Biochemist: A tyrosine near the start of this bacterial nucleotidyltransferase sits in the site facing our 63-residue minibinder.

The target sequence is MNNPRVFSYRQGELLAKVLNKAGVDYLFIGKSGAIILGYPDTTQDVDIYPKKDVENGKRIIKALIELGFSLDKKTKEAIIQGKDFVQIKSGPFDIDLVFAPDGFENYDEIRMRSVKVGQFPVANIEDIIKSKEAAKRERDLRDLPLLREFARTFKKGKK

The starting binder is NLKIIIKILKIILIILKAKSKKYQKKLINGEEDDEEFFQKEQKIIKKLLKIYVKLKNEYKKQQ

Here is the predicted structure of the unmutated complex.
Amino acid sequence: MNNPRVFSYRQGELLAKVLNKAGVDYLFIGKSGAIILGYPDTTQDVDIYPKKDVENGKRIIKALIELGFSLDKKTKEAIIQGKDFVQIKSGPFDIDLVFAPDGFENYDEIRMRSVKVGQFPVANIEDIIKSKEAAKRERDLRDLPLLREFARTFKKGKK
Amino acid sequence: NLKIIIKILKIILIILKAKSKKYQKKLINGEEDDEEFFQKEQKIIKKLLKIYVKLKNEYKKQQ
């Protein structure tokens, strides 16, 4: 049974497969990235860090339309231009396209340290934590002690 | 003894995470389809992780 308004691993894998097939340069980050890495949480949003590039933006648009997202002209232009934050609520689940995540220096460096979990290209847990530390939002600060403990104790030694 | 409780909770979390990871793989493979059950399970494991972190911090303050 599908839950079209809640992110699931099945829908995340479908997203990753279509993005990968389209040749999109991107990483899962944020809470969805941590969950893919094994952090015990849930989310309604998926956080994607795409490389800022016109051709990459075109590939993103093609992939999202294939997945059933409706994209108006303004949203397509924002994706092409790589606007810092593009929120998409017009499809099976909510997607945040984050072209300029707090605490990330540049895409290629984050990608170099990234990991692959099945079909999911994911920023590593240390970079996700660094990004949340830099953002300093209330929800990020609330999650940080748990994420740090997860990275220290439960990601290490068993994975 | 607080130190013993912390050790036991860590073991419980490791076991629960391992079982949850196996179920997650089954959801992805289509061998299971109850994602709502999985999400409820993740919330419980997060609550236990919160308790674990709080107890570790309390023990640290007593040192």

How do they meet?

Structural biologist: The binder's two helices lie against that tyrosine, Tyr9, the target loop around Pro40, and a target helix bearing Leu146, Glu149 and Phe154. All structures and binding changes here come from computation, with nothing measured at the bench. Each mutant is built on the best design so far and compared with it.

Biochemist: What do A18K in the first helix and K46H in the second do?

Structural biologist: Predicted binding is stronger, and both carry forward. Binder position 18 has no lasting target contact either way. Lys46 forms salt bridges with the target's Asp41 and Asp143 but lies near its Lys31. His46 trades those for a hydrogen bond to the Pro40 backbone, still touching Asp41. That bond and less repulsion may help, though the pairing prevents assigning credit.

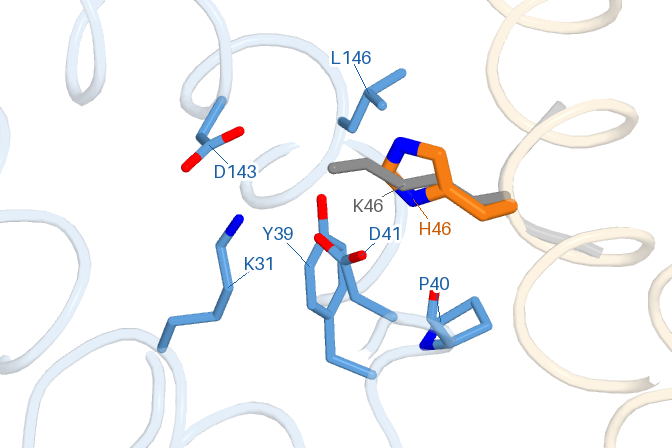
K46H is shown near target Lys31, Pro40, Asp41 and Asp143, with the old side chain gray, the new one orange and target residues blue. These views use one predicted model apiece and draw its polar contacts as dashes; only those that persist from model to model count as bonds in the text.

Biochemist: How about K10W in the first helix with E35K in the second?

Structural biologist: Predicted affinity falls sharply. The binder's Trp10 reaches target Glu149, Arg152 and Thr153, whereas its Lys10 hardly meets the target. But Glu35 lies against target Ser8 and Tyr9 and hydrogen-bonds to the backbone of Tyr9 and Arg10, while Lys35 only grazes Arg10. Lysine cannot accept those bonds and may repel the arginine.

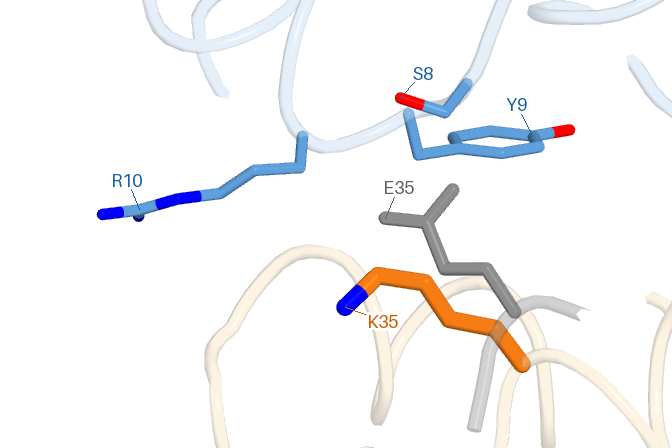
E35K is shown with target Ser8, Tyr9 and Arg10.

Biochemist: And E35Q with K56E, both in the second helix?

Structural biologist: This mutant ranks lower. Gln35 keeps the bond to the target's Tyr9 backbone but loses the one to Arg10. Lys56 pairs with target Glu149 while sitting near Arg152; Glu56 pairs with Arg152 while sitting near Glu149. Either charge has an unfavorable neighbor, so the lost hydrogen bond may matter more.

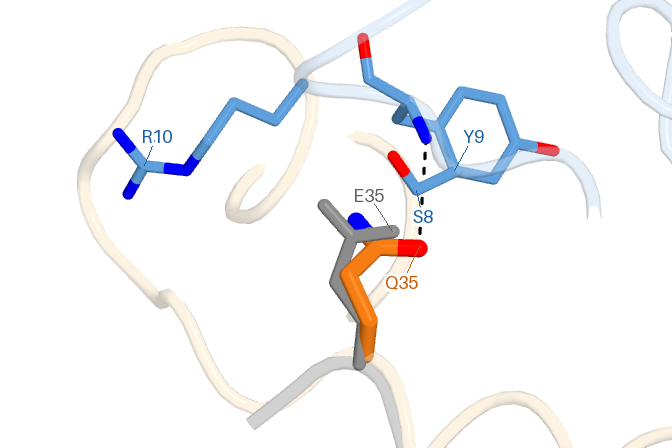
E35Q is shown beside target Ser8, Tyr9 and Arg10.

Biochemist: What about Q42K, in the second helix?

Structural biologist: Predicted binding is much weaker. The binder's Gln42 rests against target Pro40, and with lysine there is no reliable placement to read contacts from. A long, charged side chain may fit poorly against this loop, but that is a guess.

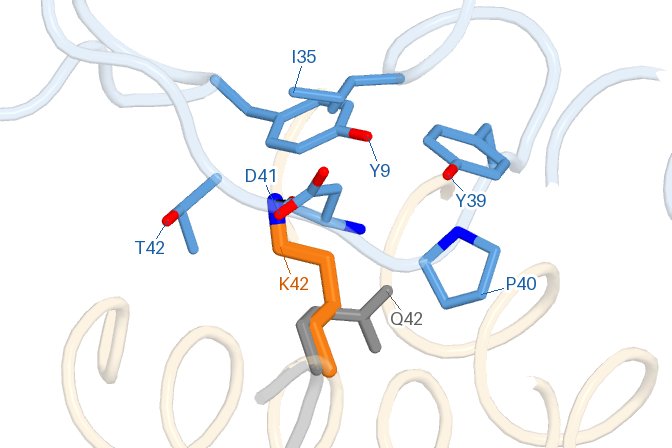
Q42K is shown with target Tyr39, Pro40, Asp41 and Thr42.

Biochemist: What happens with V53I, further along that helix?

Structural biologist: Predicted affinity falls. Val53 touches target Leu146 and Glu149. The larger Ile53 keeps both and adds Pro145, and the binder's His46 gains Leu146. The contacts don't explain the decline; touching more of the target need not improve a design.

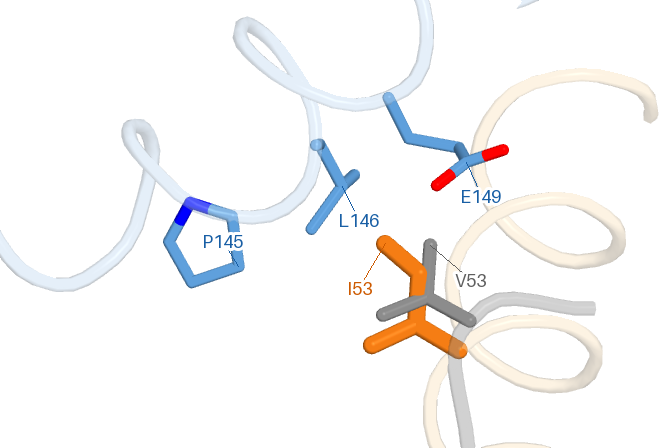
V53I is shown against target Pro145, Leu146 and Glu149.

Biochemist: And L2I, at the binder's start, with Q39N in the second helix?

Structural biologist: The pair ranks higher and joins the best design so far. Neither residue at position 2 holds a target contact. Gln39 touches target Thr42 and hydrogen-bonds to the Phe7 backbone, while the shorter Asn39 keeps only Thr42. Nothing in those contacts accounts for the gain, and either mutation could be responsible.

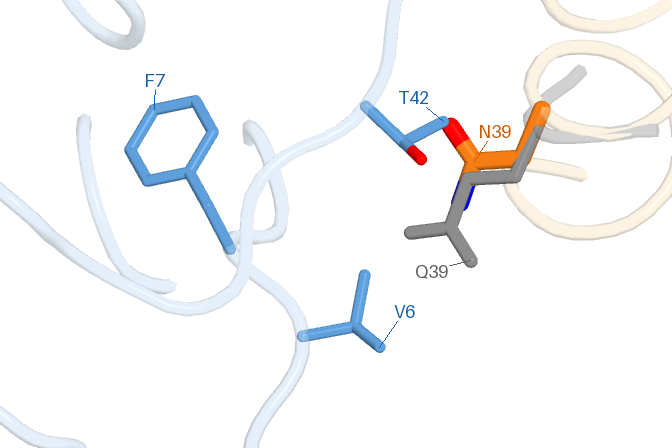
Q39N is shown near target Val6, Phe7 and Thr42.

Biochemist: How does D33E, in the binder's loop, fare with F38L in the second helix?

Structural biologist: Predicted binding is weaker. Asp33 has no regular partner, and Glu33 just brushes target Arg10. Leu38 meets target Tyr9 as Phe38 does, but an aromatic ring may cover the tyrosine better. The binder's Gln24 also loses its bond to the target's Ile35 backbone.

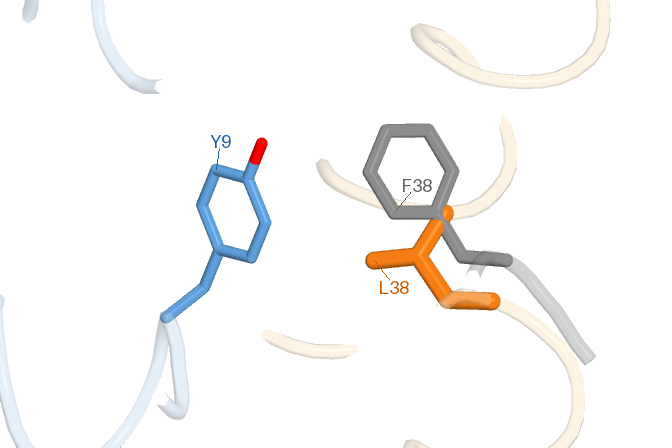
F38L is shown beside target Tyr9.

Biochemist: What of I14Y in the first helix with H46R?

Structural biologist: This mutant ranks far lower. Ile14 sits against target Phe154, which the bulkier Tyr14 scarcely reaches. Arg46 hydrogen-bonds to target Tyr39 and forms salt bridges with Asp41 and Asp143, but loses histidine's contact with Leu146 and its bond to the Pro40 backbone. Either loss could outweigh the new charge pairs.

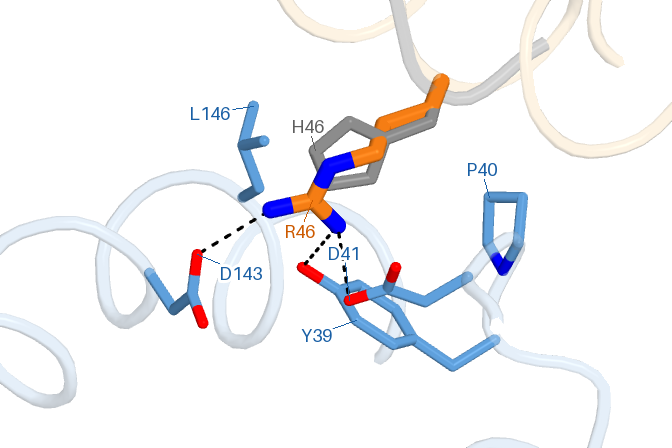
H46R is shown among target Tyr39, Pro40, Asp41, Asp143 and Leu146.

Biochemist: And Q42N with I45M, a turn apart in the second helix?

Structural biologist: Predicted affinity drops. Both positions touch target Pro40 before and after, and Asn42 adds a hydrogen bond to the Asp41 backbone. The contacts offer no clear cause, though a shorter amide or a more flexible methionine might fit the proline less snugly.

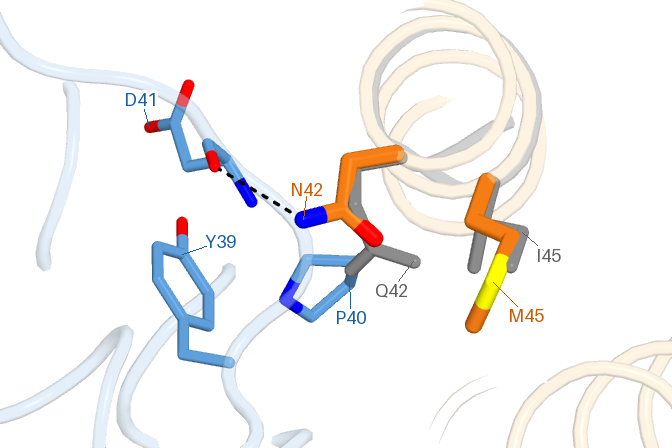
Q42N and I45M are shown with target Tyr39, Pro40 and Asp41.

Biochemist: What if K10M accompanies E35Q?

Structural biologist: It ranks lower. The binder's Met10 makes fuller contact with target Thr153 than lysine does. Gln35 again loses the bond to the target's Arg10 backbone, along with packing against Tyr9. A carboxylate can accept hydrogen bonds through both oxygens, which the amide may be unable to match here.

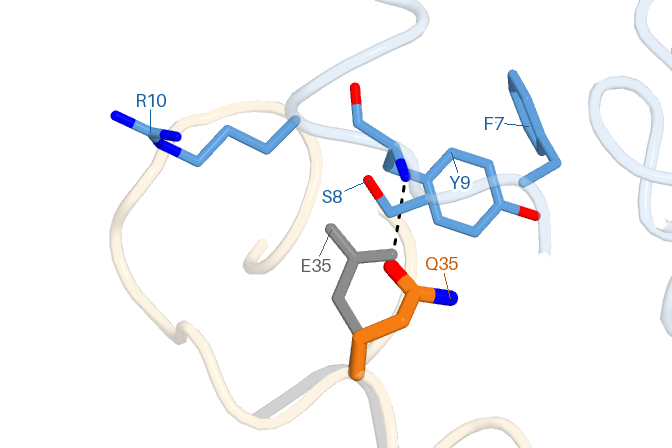
E35Q is shown with target Phe7, Ser8, Tyr9 and Arg10.

Biochemist: How about H46V with L49M, both in the second helix?

Structural biologist: Predicted binding weakens. Val46 cannot make histidine's bond to the target's Pro40 backbone, loses Asp41 and only skims Leu146. Met49 keeps leucine's contacts with target Leu146 and Glu149 and adds Tyr39, Pro40 and Phe150. The binder also sits differently, so these changes may reflect the shift as much as the side chains.

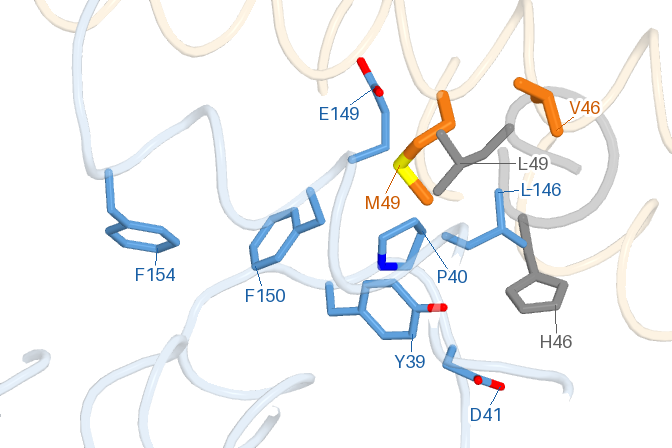
H46V and L49M are shown with target Tyr39, Pro40, Asp41, Leu146, Glu149 and Phe150.

Biochemist: And K17S with Q24L, both in the first helix?

Structural biologist: Predicted affinity goes down. Lys17 lies along target Pro40 and Phe154 and hydrogen-bonds to the Gly38 backbone, whereas little Ser17 hardly reaches Gly38 or Phe154. Leu24 still touches target Tyr9 but loses glutamine's hydrogen bonds to it and to the backbone of Ile35 and Ile36. Both losses could contribute.

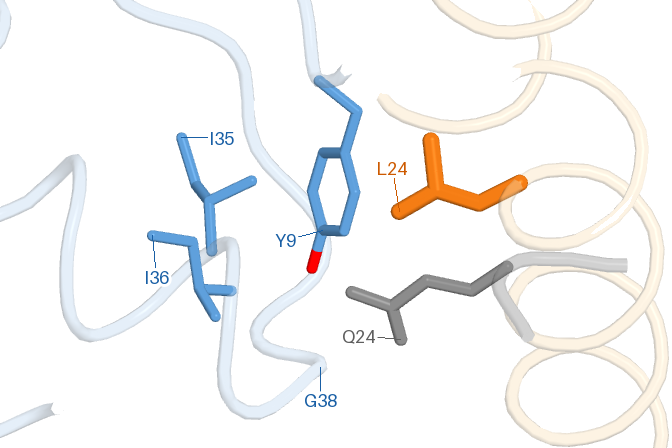
Q24L is shown with target Tyr9, Ile35, Ile36 and Gly38.

Biochemist: What about Q24L with I28H, a turn further on?

Structural biologist: That combination ranks lower. Leu24 gives up the same hydrogen bonds. Ile28 touches target Tyr9 and Phe120; His28 keeps Tyr9 and swaps Phe120 for a hydrogen bond to Glu13. The new bond apparently fails to repay the lost polar and hydrophobic contacts.

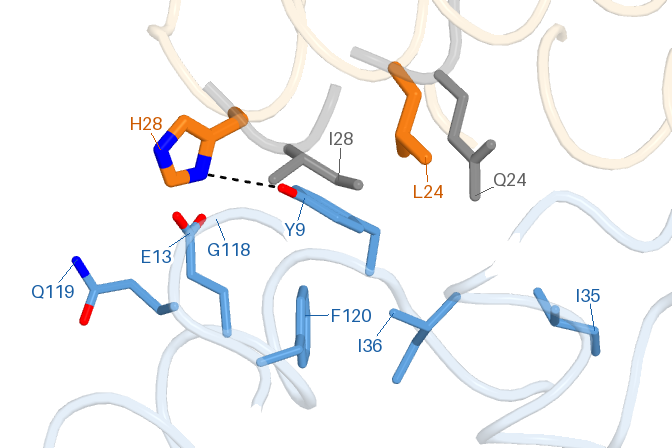
Q24L and I28H are shown near target Tyr9, Glu13, Ile35, Ile36 and Phe120.

Biochemist: And E35M with N39T, in the second helix?

Structural biologist: Predicted binding is weaker. Met35 touches only target Ser8, losing glutamate's packing with Tyr9 and both backbone bonds. Thr39 makes thinner contact with target Thr42 than asparagine does. A nonpolar side chain at 35 probably leaves the target's backbone amides without a partner.

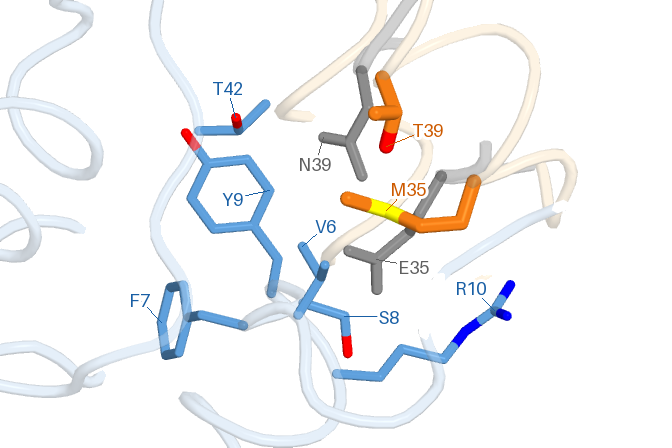
E35M and N39T are shown with target Ser8, Tyr9, Arg10 and Thr42.

Biochemist: What does K17L do, in the first helix?

Structural biologist: Predicted affinity rises, and this becomes the best design so far. Leu17 loses lysine's bond to the target's Gly38 backbone but keeps Pro40 and Phe154, while the binder's Lys10 settles against Thr153 and Phe154. Leucine probably suits these nonpolar rings by covering them without bringing a charge. Serine's poor reach suggests that size matters too.

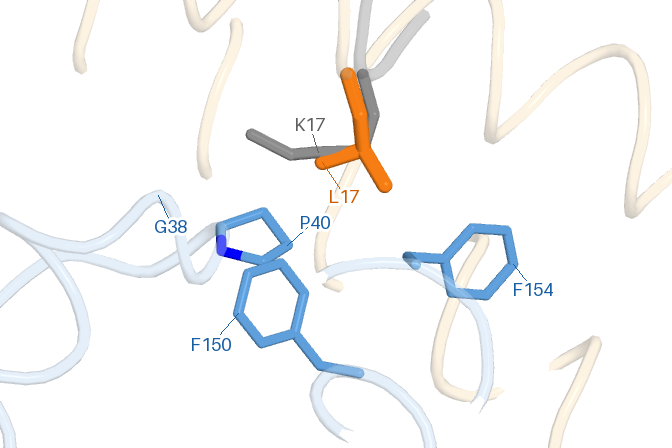
K17L is shown with target Gly38, Pro40, Phe150 and Phe154.

Biochemist: And Q24E with L49I?

Structural biologist: Predicted binding is far weaker. Glu24 keeps the hydrogen bond to target Tyr9 but loses the one to the Ile35 backbone, probably because it lacks glutamine's donor group. Leu49 spans target Pro40, Leu146 and Phe154, while Ile49, branching nearer the backbone, reaches only Pro40. The binder's Ile28 also loses Phe120, and its Glu35 loses the Tyr9 backbone bond.

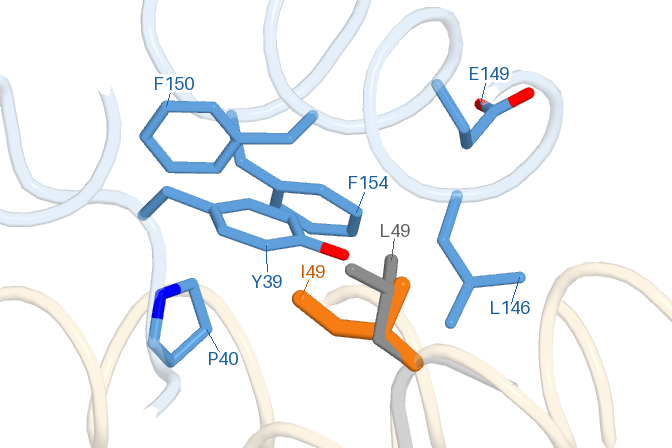
L49I is shown among target Pro40, Leu146, Glu149, Phe150 and Phe154.

Biochemist: Which design comes out best overall?

Structural biologist: The one carrying L2I, K17L, A18K, Q39N and K46H. It ranks far higher than the start, and its interface is predicted with confidence.

Its sequence is NIKIIIKILKIILIILLKKSKKYQKKLINGEEDDEEFFNKEQKIIHKLLKIYVKLKNEYKKQQ

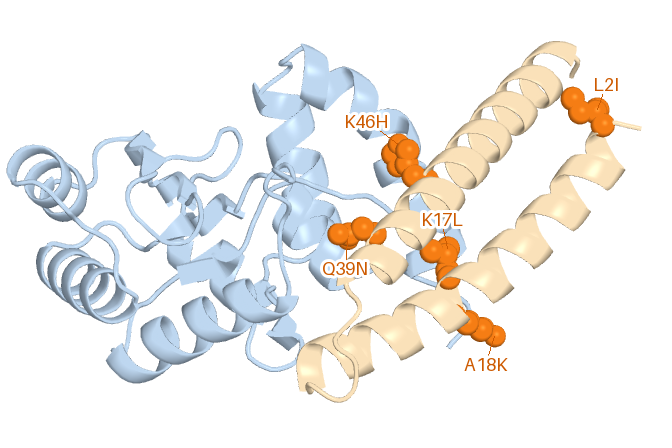
The final complex is shown with the target pale blue, the binder pale orange and side chains that differ from the start as orange spheres.

Biochemist: So what does this target want from a binder?

Structural biologist: The predictions favor nonpolar side chains over the target's Pro40, Leu146 and Phe154, supplied by binder Leu13, Ile14, Leu17, Ile45, Leu49 and Val53. Around target Tyr9, they favor hydrophobic Ile28 and aromatic Phe38, with Gln24 donating and Glu35 accepting hydrogen bonds at the target backbone. Along the Pro40 loop, they favor the binder's polar Asn39, Gln42 and His46, the latter two also bonding to backbone.

They argue most directly against lysine at binder position 42 and isoleucine at 53. Replacing Gln24, Glu35 or Leu49, or putting a long positive side chain at 46, also looks unfavorable, though that evidence comes from paired mutations. Avoid giving up those backbone bonds merely to gain salt bridges or extra contacts.